Q: What surface does this minibinder cover on its target, a Pantoea protein containing a HicB-like antitoxin domain?

Target: MRYPIYIHRTDTGTYSGFVPDIQGCFFAGDTFNKTIEDAASAIDAHVEFTVNEGGRIPVARTFEIYADDPDCQGGTWAYIDVDLSKYDGRSVN

Starting binder: SFREEVQKVIKQIKVTMPHLNEEDRKKAQEVLDLAKELKESESDEESIEILQKARDILDEKSAPEVKLFVFLLEKALEAHLAANS

Structure prediction before any mutation:
């Protein structure tokens, strides 16, 4: 499943962001590549927690749904591809 | 390693805290302090006690983010204990 992530530069020149389709899923890094790695790790943690609680894996949407969100202005979008096959098809369809 | 996994949880707490309301942030800070103690723990028995304190912070009204942090610390300890059994 491919989750859009929103990334922005902080005042100190590091990177910070969140995953709009996963509530409370935040990440950060000193470089862009480290921030991508942190985002992937954060998504894996949130998905595992959701499954452990008996919930459904959040539906991945396209970033265009969030284009007018005031929290998503001035930064950049990327996609994180997450292998959900180990969750026995409990992903949202 | 166990310390590296706990450090990843510490980072996740720190990046999430500015986005929490005041009540949830206070609980997240308590979990953060316990995660720092867990990272420096000198025995498995001490680590188990620290994690029990972290669980005791949670109730049904705790924010999902705070429950996630405790869950991640529990996973880290479980993996560590399994590797050392």
């Amino acid at each position: 499943m491919r989750y859009p992530i929103y990334i922005h530069r902080t005042d100190t020149g590091t990177y910070s962001g969140f995953v709009p389709d996963i509530q409370g899923c935040f990440f950060a890094g000193d470089t862009f590549n480290k921030t991508i790695e942190d985002a992937a790790s954060a998504i894996d943690a949130h998905v595992e927690f959701t499954v452990n609680e008996g919930g459904r894996i959040p539906v991945a949407r396209t970033f265009e749904i969030y284009a007018d969100d005031p929290d998503c202005q001035g930064g950049t979008w990327a996609y994180i591809d997450v292998d959900l096959s180990k969750y026995d098809g409990r992903s949202v369809n | 390693s166990f310390r590296e996994e706990v450090q990843k949880v510490i980072k996740q707490i720190k990046v999430t805290m500015p986005h929490l309301n005041e009540e949830d942030r206070k609980k997240a800070q308590e979990v953060l302090d316990l995660a720092k103690e867990l990272k420096e723990s000198e025995s498995d028995e001490e680590s188990i006690e620290i994690l029990q304190k972290a669980r005791d912070i949670l109730d049904e009204k705790s924010a999902p983010e705070v429950k996630l942090f405790v869950f991640l610390l529990e996973k880290a300890l479980e993996a560590h204990l399994a590797a050392n059994s």

A: It covers a strand, a nearby loop and one face of a helix. Binder helix 1 lies against target strand residues F26 to A28 and reaches the acidic D38, while binder helix 4 meets the target helix around F49. All structures and binding effects here are predicted, not measured.

Q: Is binding worse or better with H19N/K67E in the binder?

A: Far worse, by prediction. H19 in helix 1 rests on target F26, and K67 in helix 4 on target F49. The mutant has no reliable placement, and neither swap can be blamed alone.

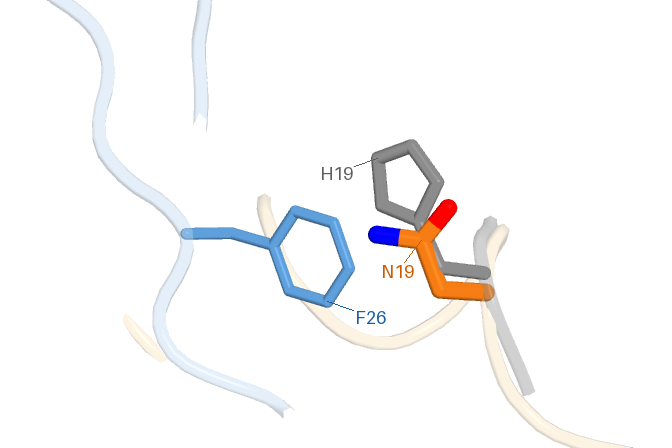
H19N overlaid on the earlier pose by target F26, with the old side chain gray, the new one orange and the target blue. In every panel, a dashed line is a polar contact in that particular model; some don't hold up in repeat predictions, and the text doesn't count them.

Q: With L72A, is binding tightened or loosened?

A: Greatly loosened, the model suggests. L72 in helix 4 covers target A45, and the mutant finds no convincing fit. Alanine is probably too short to reach so small a partner.

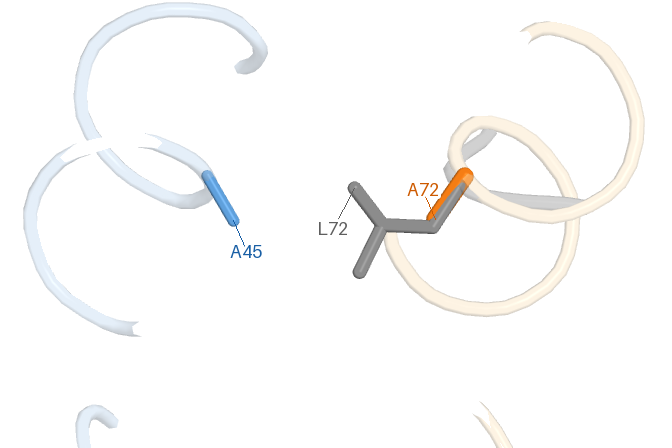
L72A overlaid on the earlier pose by target A45.

Q: Up, down or flat: how does Q12K affect binding?

A: Predicted binding goes far up, making this the baseline. Q12 in helix 1 hydrogen-bonds to the target's F26 backbone, whereas lysine only grazes F26 and A42. Those contacts don't explain the gain, though positive charge near target D38 may help.

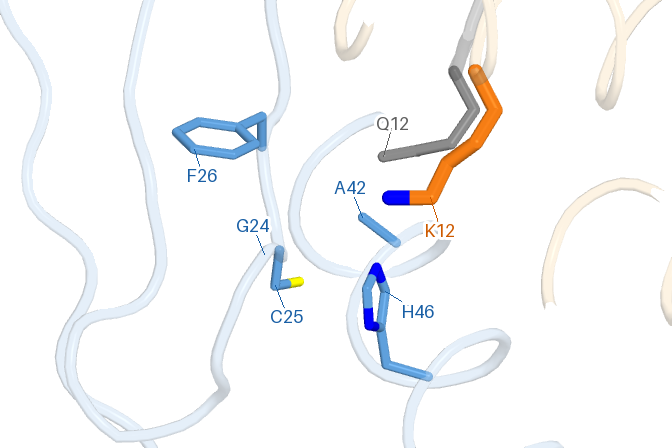
Q12K with target F26, A42 and H46.

Q: Is binding worse or better with K11R?

A: Neither, as computed, so K11 stays. Both side chains form a salt bridge from helix 1 to target D38. Arginine adds a hydrogen bond to the target's A28 backbone without evident benefit.

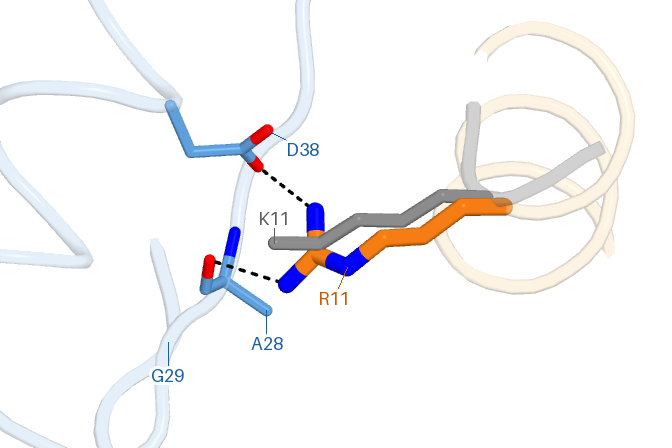
K11R with target A28 and D38.

Q: Does H19L tighten or loosen binding?

A: It is expected to loosen it greatly. H19 lies against target F26, and with leucine the docking becomes uncertain. Histidine's flat ring or polarity may supply something that a greasy, branched chain cannot.

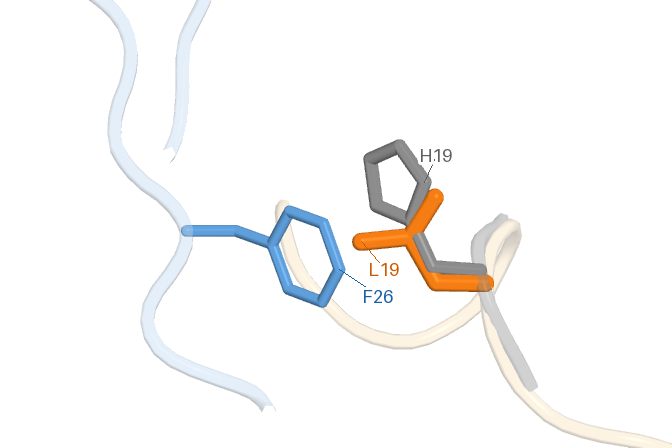
H19L overlaid on the earlier pose by target F26.

Q: Up, down or flat with F71S?

A: Far down, in the prediction. F71 in helix 4 spreads across target E48, F49 and N52. The mutant has no dependable pose, plausibly because small, polar serine cannot cover that patch.

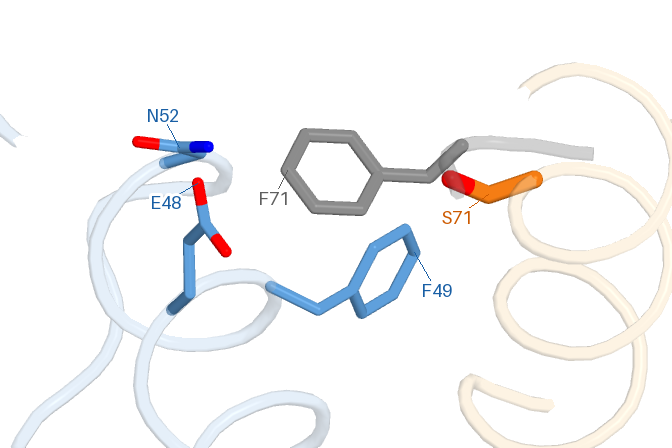
F71S with target E48, F49 and N52.

Q: Is V15L worse or better for binding?

A: About the same in the model, so V15 stays. Either residue packs from helix 1 onto target F26, F27 and A28. The larger leucine reaches no new partner, and binder K11 loses its salt bridge to target D38.

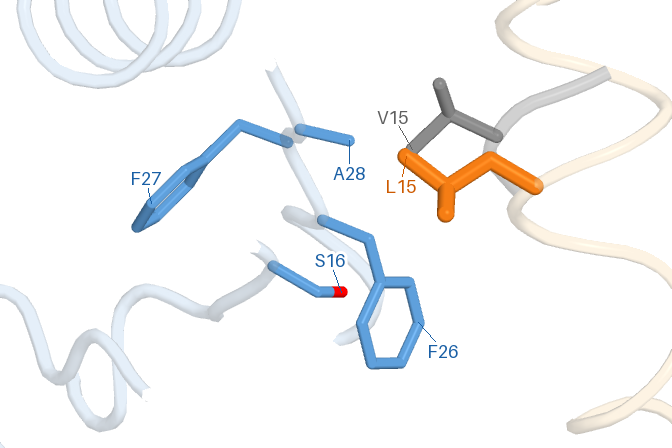
V15L with target F26, F27 and A28.

Q: With K12L, is binding tightened or loosened?

A: Much loosened, by prediction. Lysine only brushes target F26 and A42, yet leucine leaves the binder without a clear position. This suggests the site values charge or polarity over hydrophobic bulk.

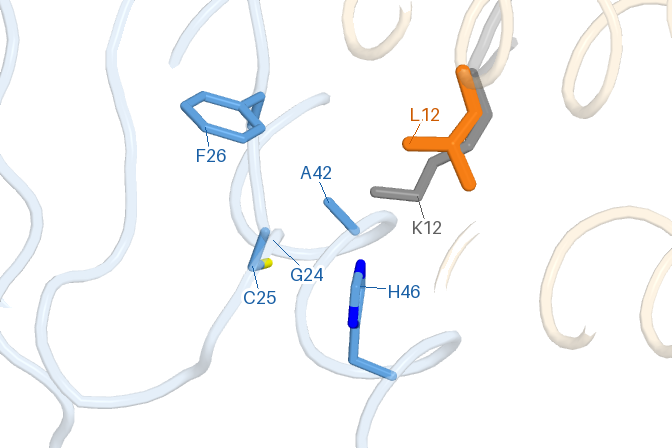
K12L with target F26, A42 and H46.

Q: Does T16Q send binding up, down or nowhere?

A: Far down, as modelled. T16 in helix 1 touches target F26, and the mutant cannot be placed reliably. Longer, more flexible glutamine may fit poorly where compact threonine sits.

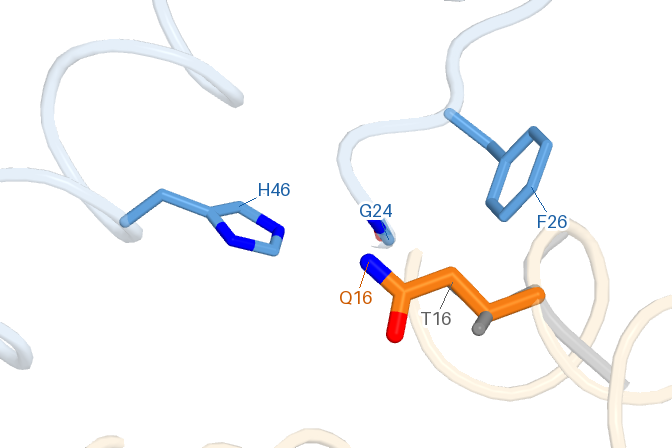
T16Q overlaid on the earlier pose by target G24, F26 and H46.

Q: Is binding worse or better with K11A?

A: Predicted to be worse. Alanine gives up the salt bridge to target D38 and makes no lasting contact. Since lysine and arginine perform alike here, their positive charge seems to be what counts.

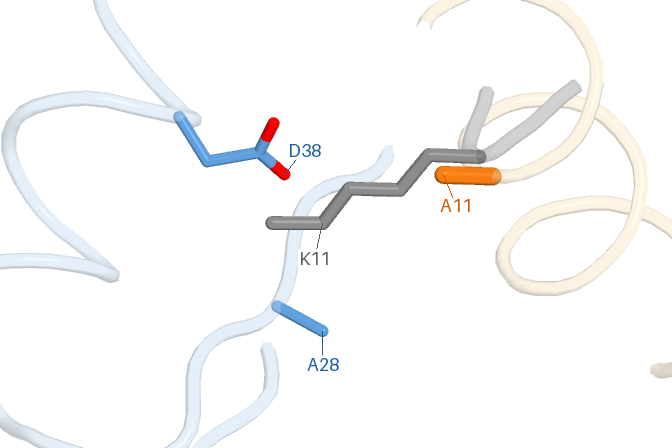
K11A with target A28 and D38.

Q: Tightened or loosened with K12Q/F71L?

A: Loosened sharply in the model, with no trustworthy pose. One swap undoes the favorable lysine near target F26 and A42, and the other removes the ring lying on target E48, F49 and N52. Both may contribute.

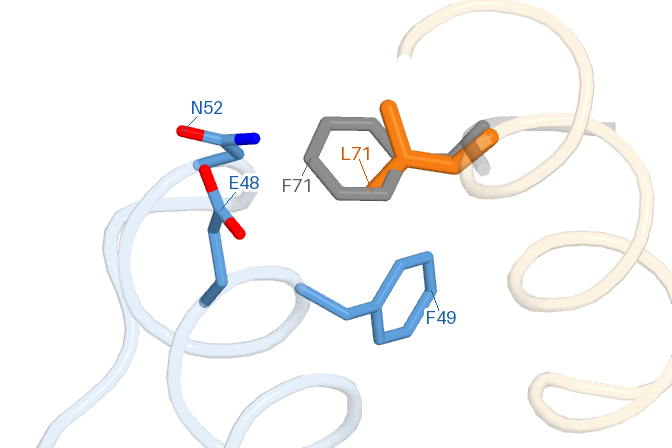
F71L with target E48, F49 and N52.

Q: Up, down or flat for P64R?

A: Up, by prediction, and it joins K12 in the baseline. Proline in helix 4 hardly reaches target F49. Arginine lies against that ring, hydrogen-bonds to target T50 and forms a salt bridge with E53, apparently using both its long stem and its charged tip.

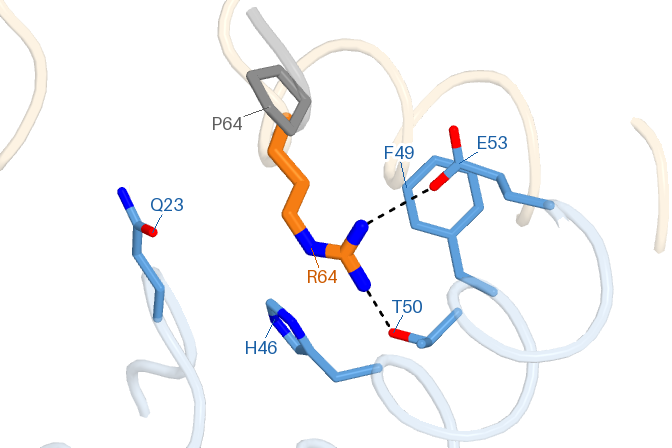
P64R with target F49, T50 and E53.

Q: Is binding worse or better with K12R/K14E?

A: Far better, as computed, and both swaps enter the baseline. K12 by now hydrogen-bonds to target S41. Arginine, with its broader charged head, instead bonds to the target's F26 backbone, pairs with D38 and packs against A42, although binder T16 loses its F26 contact. Position 14 in helix 1 has no stable target contact either way, so R12 is the likelier cause, but no mutant separates the two.

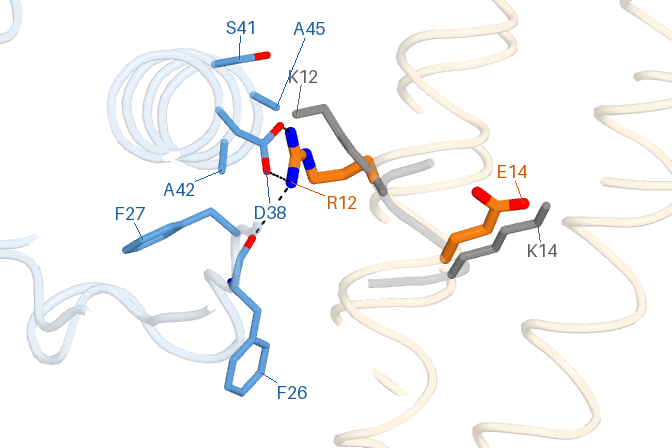
K12R/K14E with target F26, D38, S41 and A42.

Q: Does E65F/F71L tighten or loosen binding?

A: The prediction is much looser. Position 65 in helix 4 touches the target's loop residue G24 before and after. L71 keeps target F49 and N52 but loses E48, and binder R64 loses its salt bridge to target E53. Each swap's share is unclear.

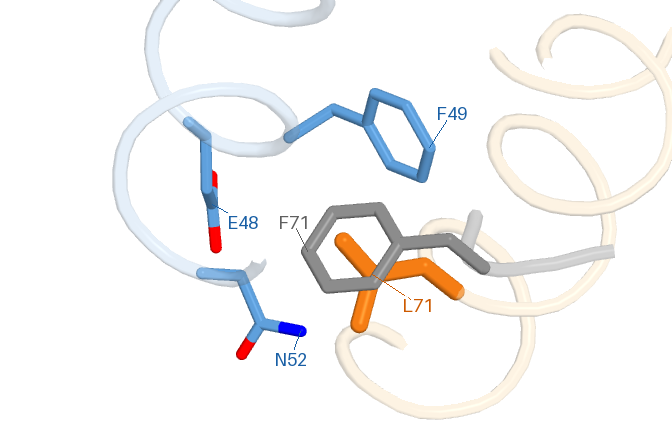
F71L with target E48, F49 and N52.

Q: Up, down or flat with F71V?

A: Down, in the model. Valine retains target F49 but no longer reaches E48 or N52. Being hydrophobic seems insufficient here without the breadth of the ring.

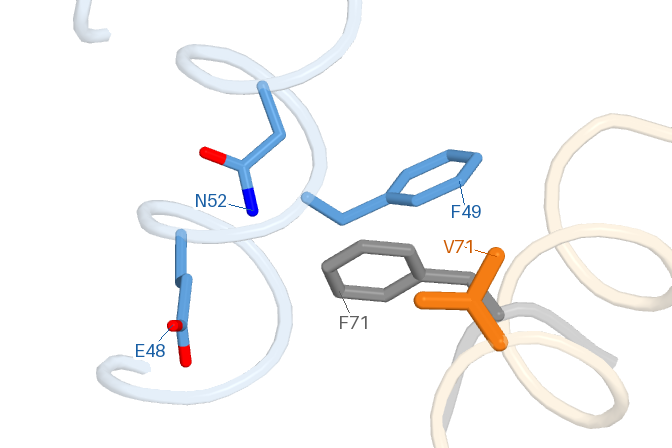
F71V with target E48, F49 and N52.

Q: Is V15A/L68P worse or better?

A: Far worse by prediction, with no settled docking. V15 sits on the target strand, and L68 in helix 4 on target H46 and F49. Alanine offers less packing surface and proline tends to break helices, so either could be responsible.

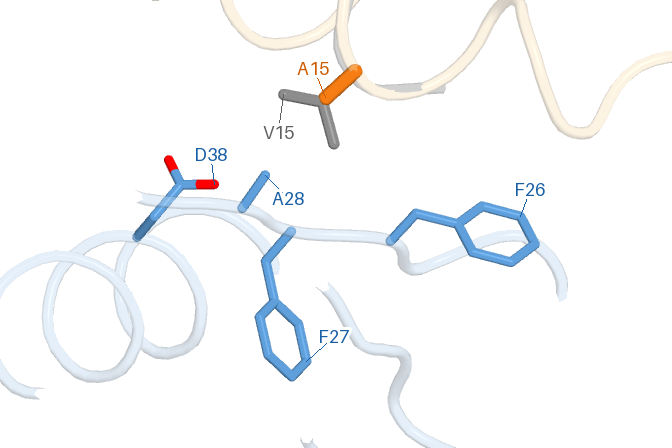
V15A overlaid on the earlier pose by target F26, F27 and A28.

Q: With R12Y, is binding tightened or loosened?

A: Greatly loosened, as modelled. Tyrosine keeps target A42 and hydrogen-bonds to H46, but forfeits the D38 salt bridge and the F26 backbone bond. Binder K11 also loses its bond to the target's A28 backbone. Again, position 12 appears to want positive charge.

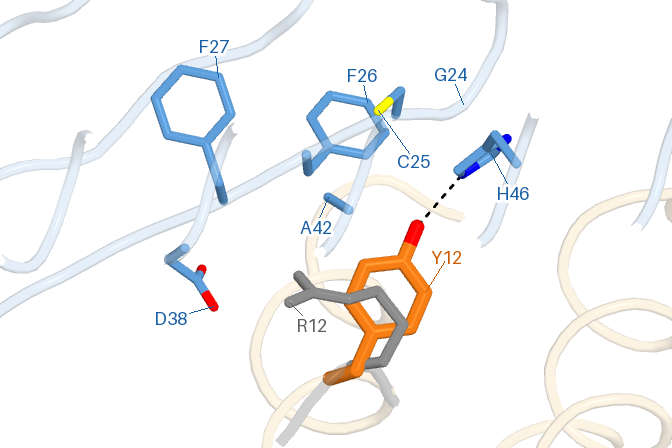
R12Y with target F26, D38, A42 and H46.

Q: Up, down or flat for K67R?

A: Flat, by prediction, so K67 stays. Both residues lean on target F49, and arginine adds a salt bridge to target E53. That may be worth little because binder R64 already pairs with E53.

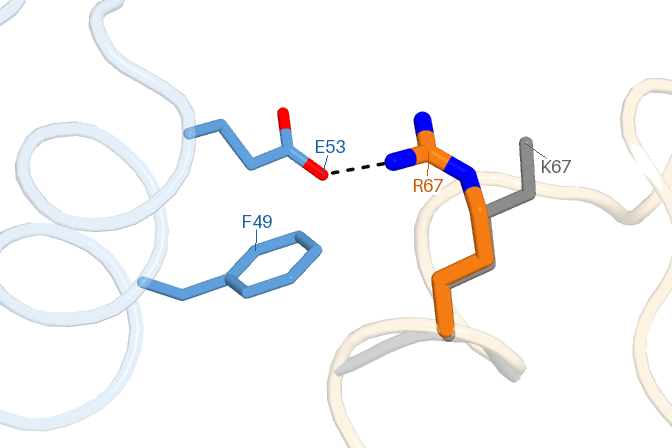
K67R with target F49 and E53.

Q: Which design comes out best overall?

A: The one carrying Q12R/K14E/P64R. It is predicted to bind far better than the start, with a confidently modelled interface.

Final binder: SFREEVQKVIKRIEVTMPHLNEEDRKKAQEVLDLAKELKESESDEESIEILQKARDILDEKSAREVKLFVFLLEKALEAHLAANS

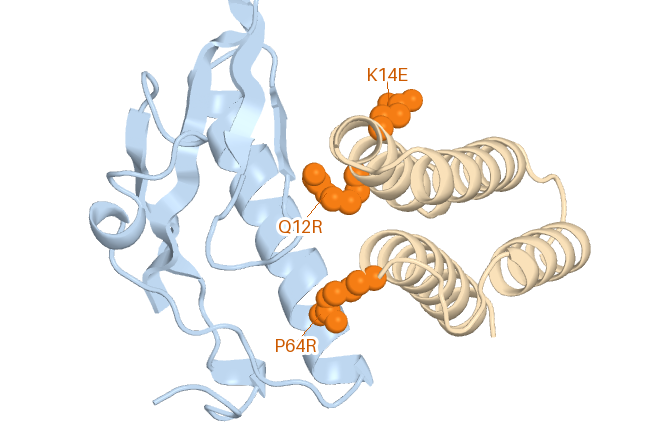
The final complex, with the target pale blue, the binder pale orange and the Q12R/K14E/P64R side chains as orange spheres.

Q: What does this target want from a binder?

A: The predictions favor long, positive side chains facing the target's acids: lysine or arginine at binder position 11 and arginine at 12 (tried alongside E14) for target D38, and arginine at 64 for target E53.

They also favor close packing around the target's aromatic rings. On the F26 strand, that means valine or leucine at binder position 15 and histidine at 19, with threonine preferred to glutamine at 16. On the F49 helix, it means a broad phenylalanine at binder position 71 and leucine at 72, probably with leucine at 68, and either lysine or arginine at 67.

They argue against neutral residues at 11 or 12, leucine at 19, and smaller side chains at 71 or 72. An extra hydrogen bond or salt bridge does not by itself guarantee a predicted gain.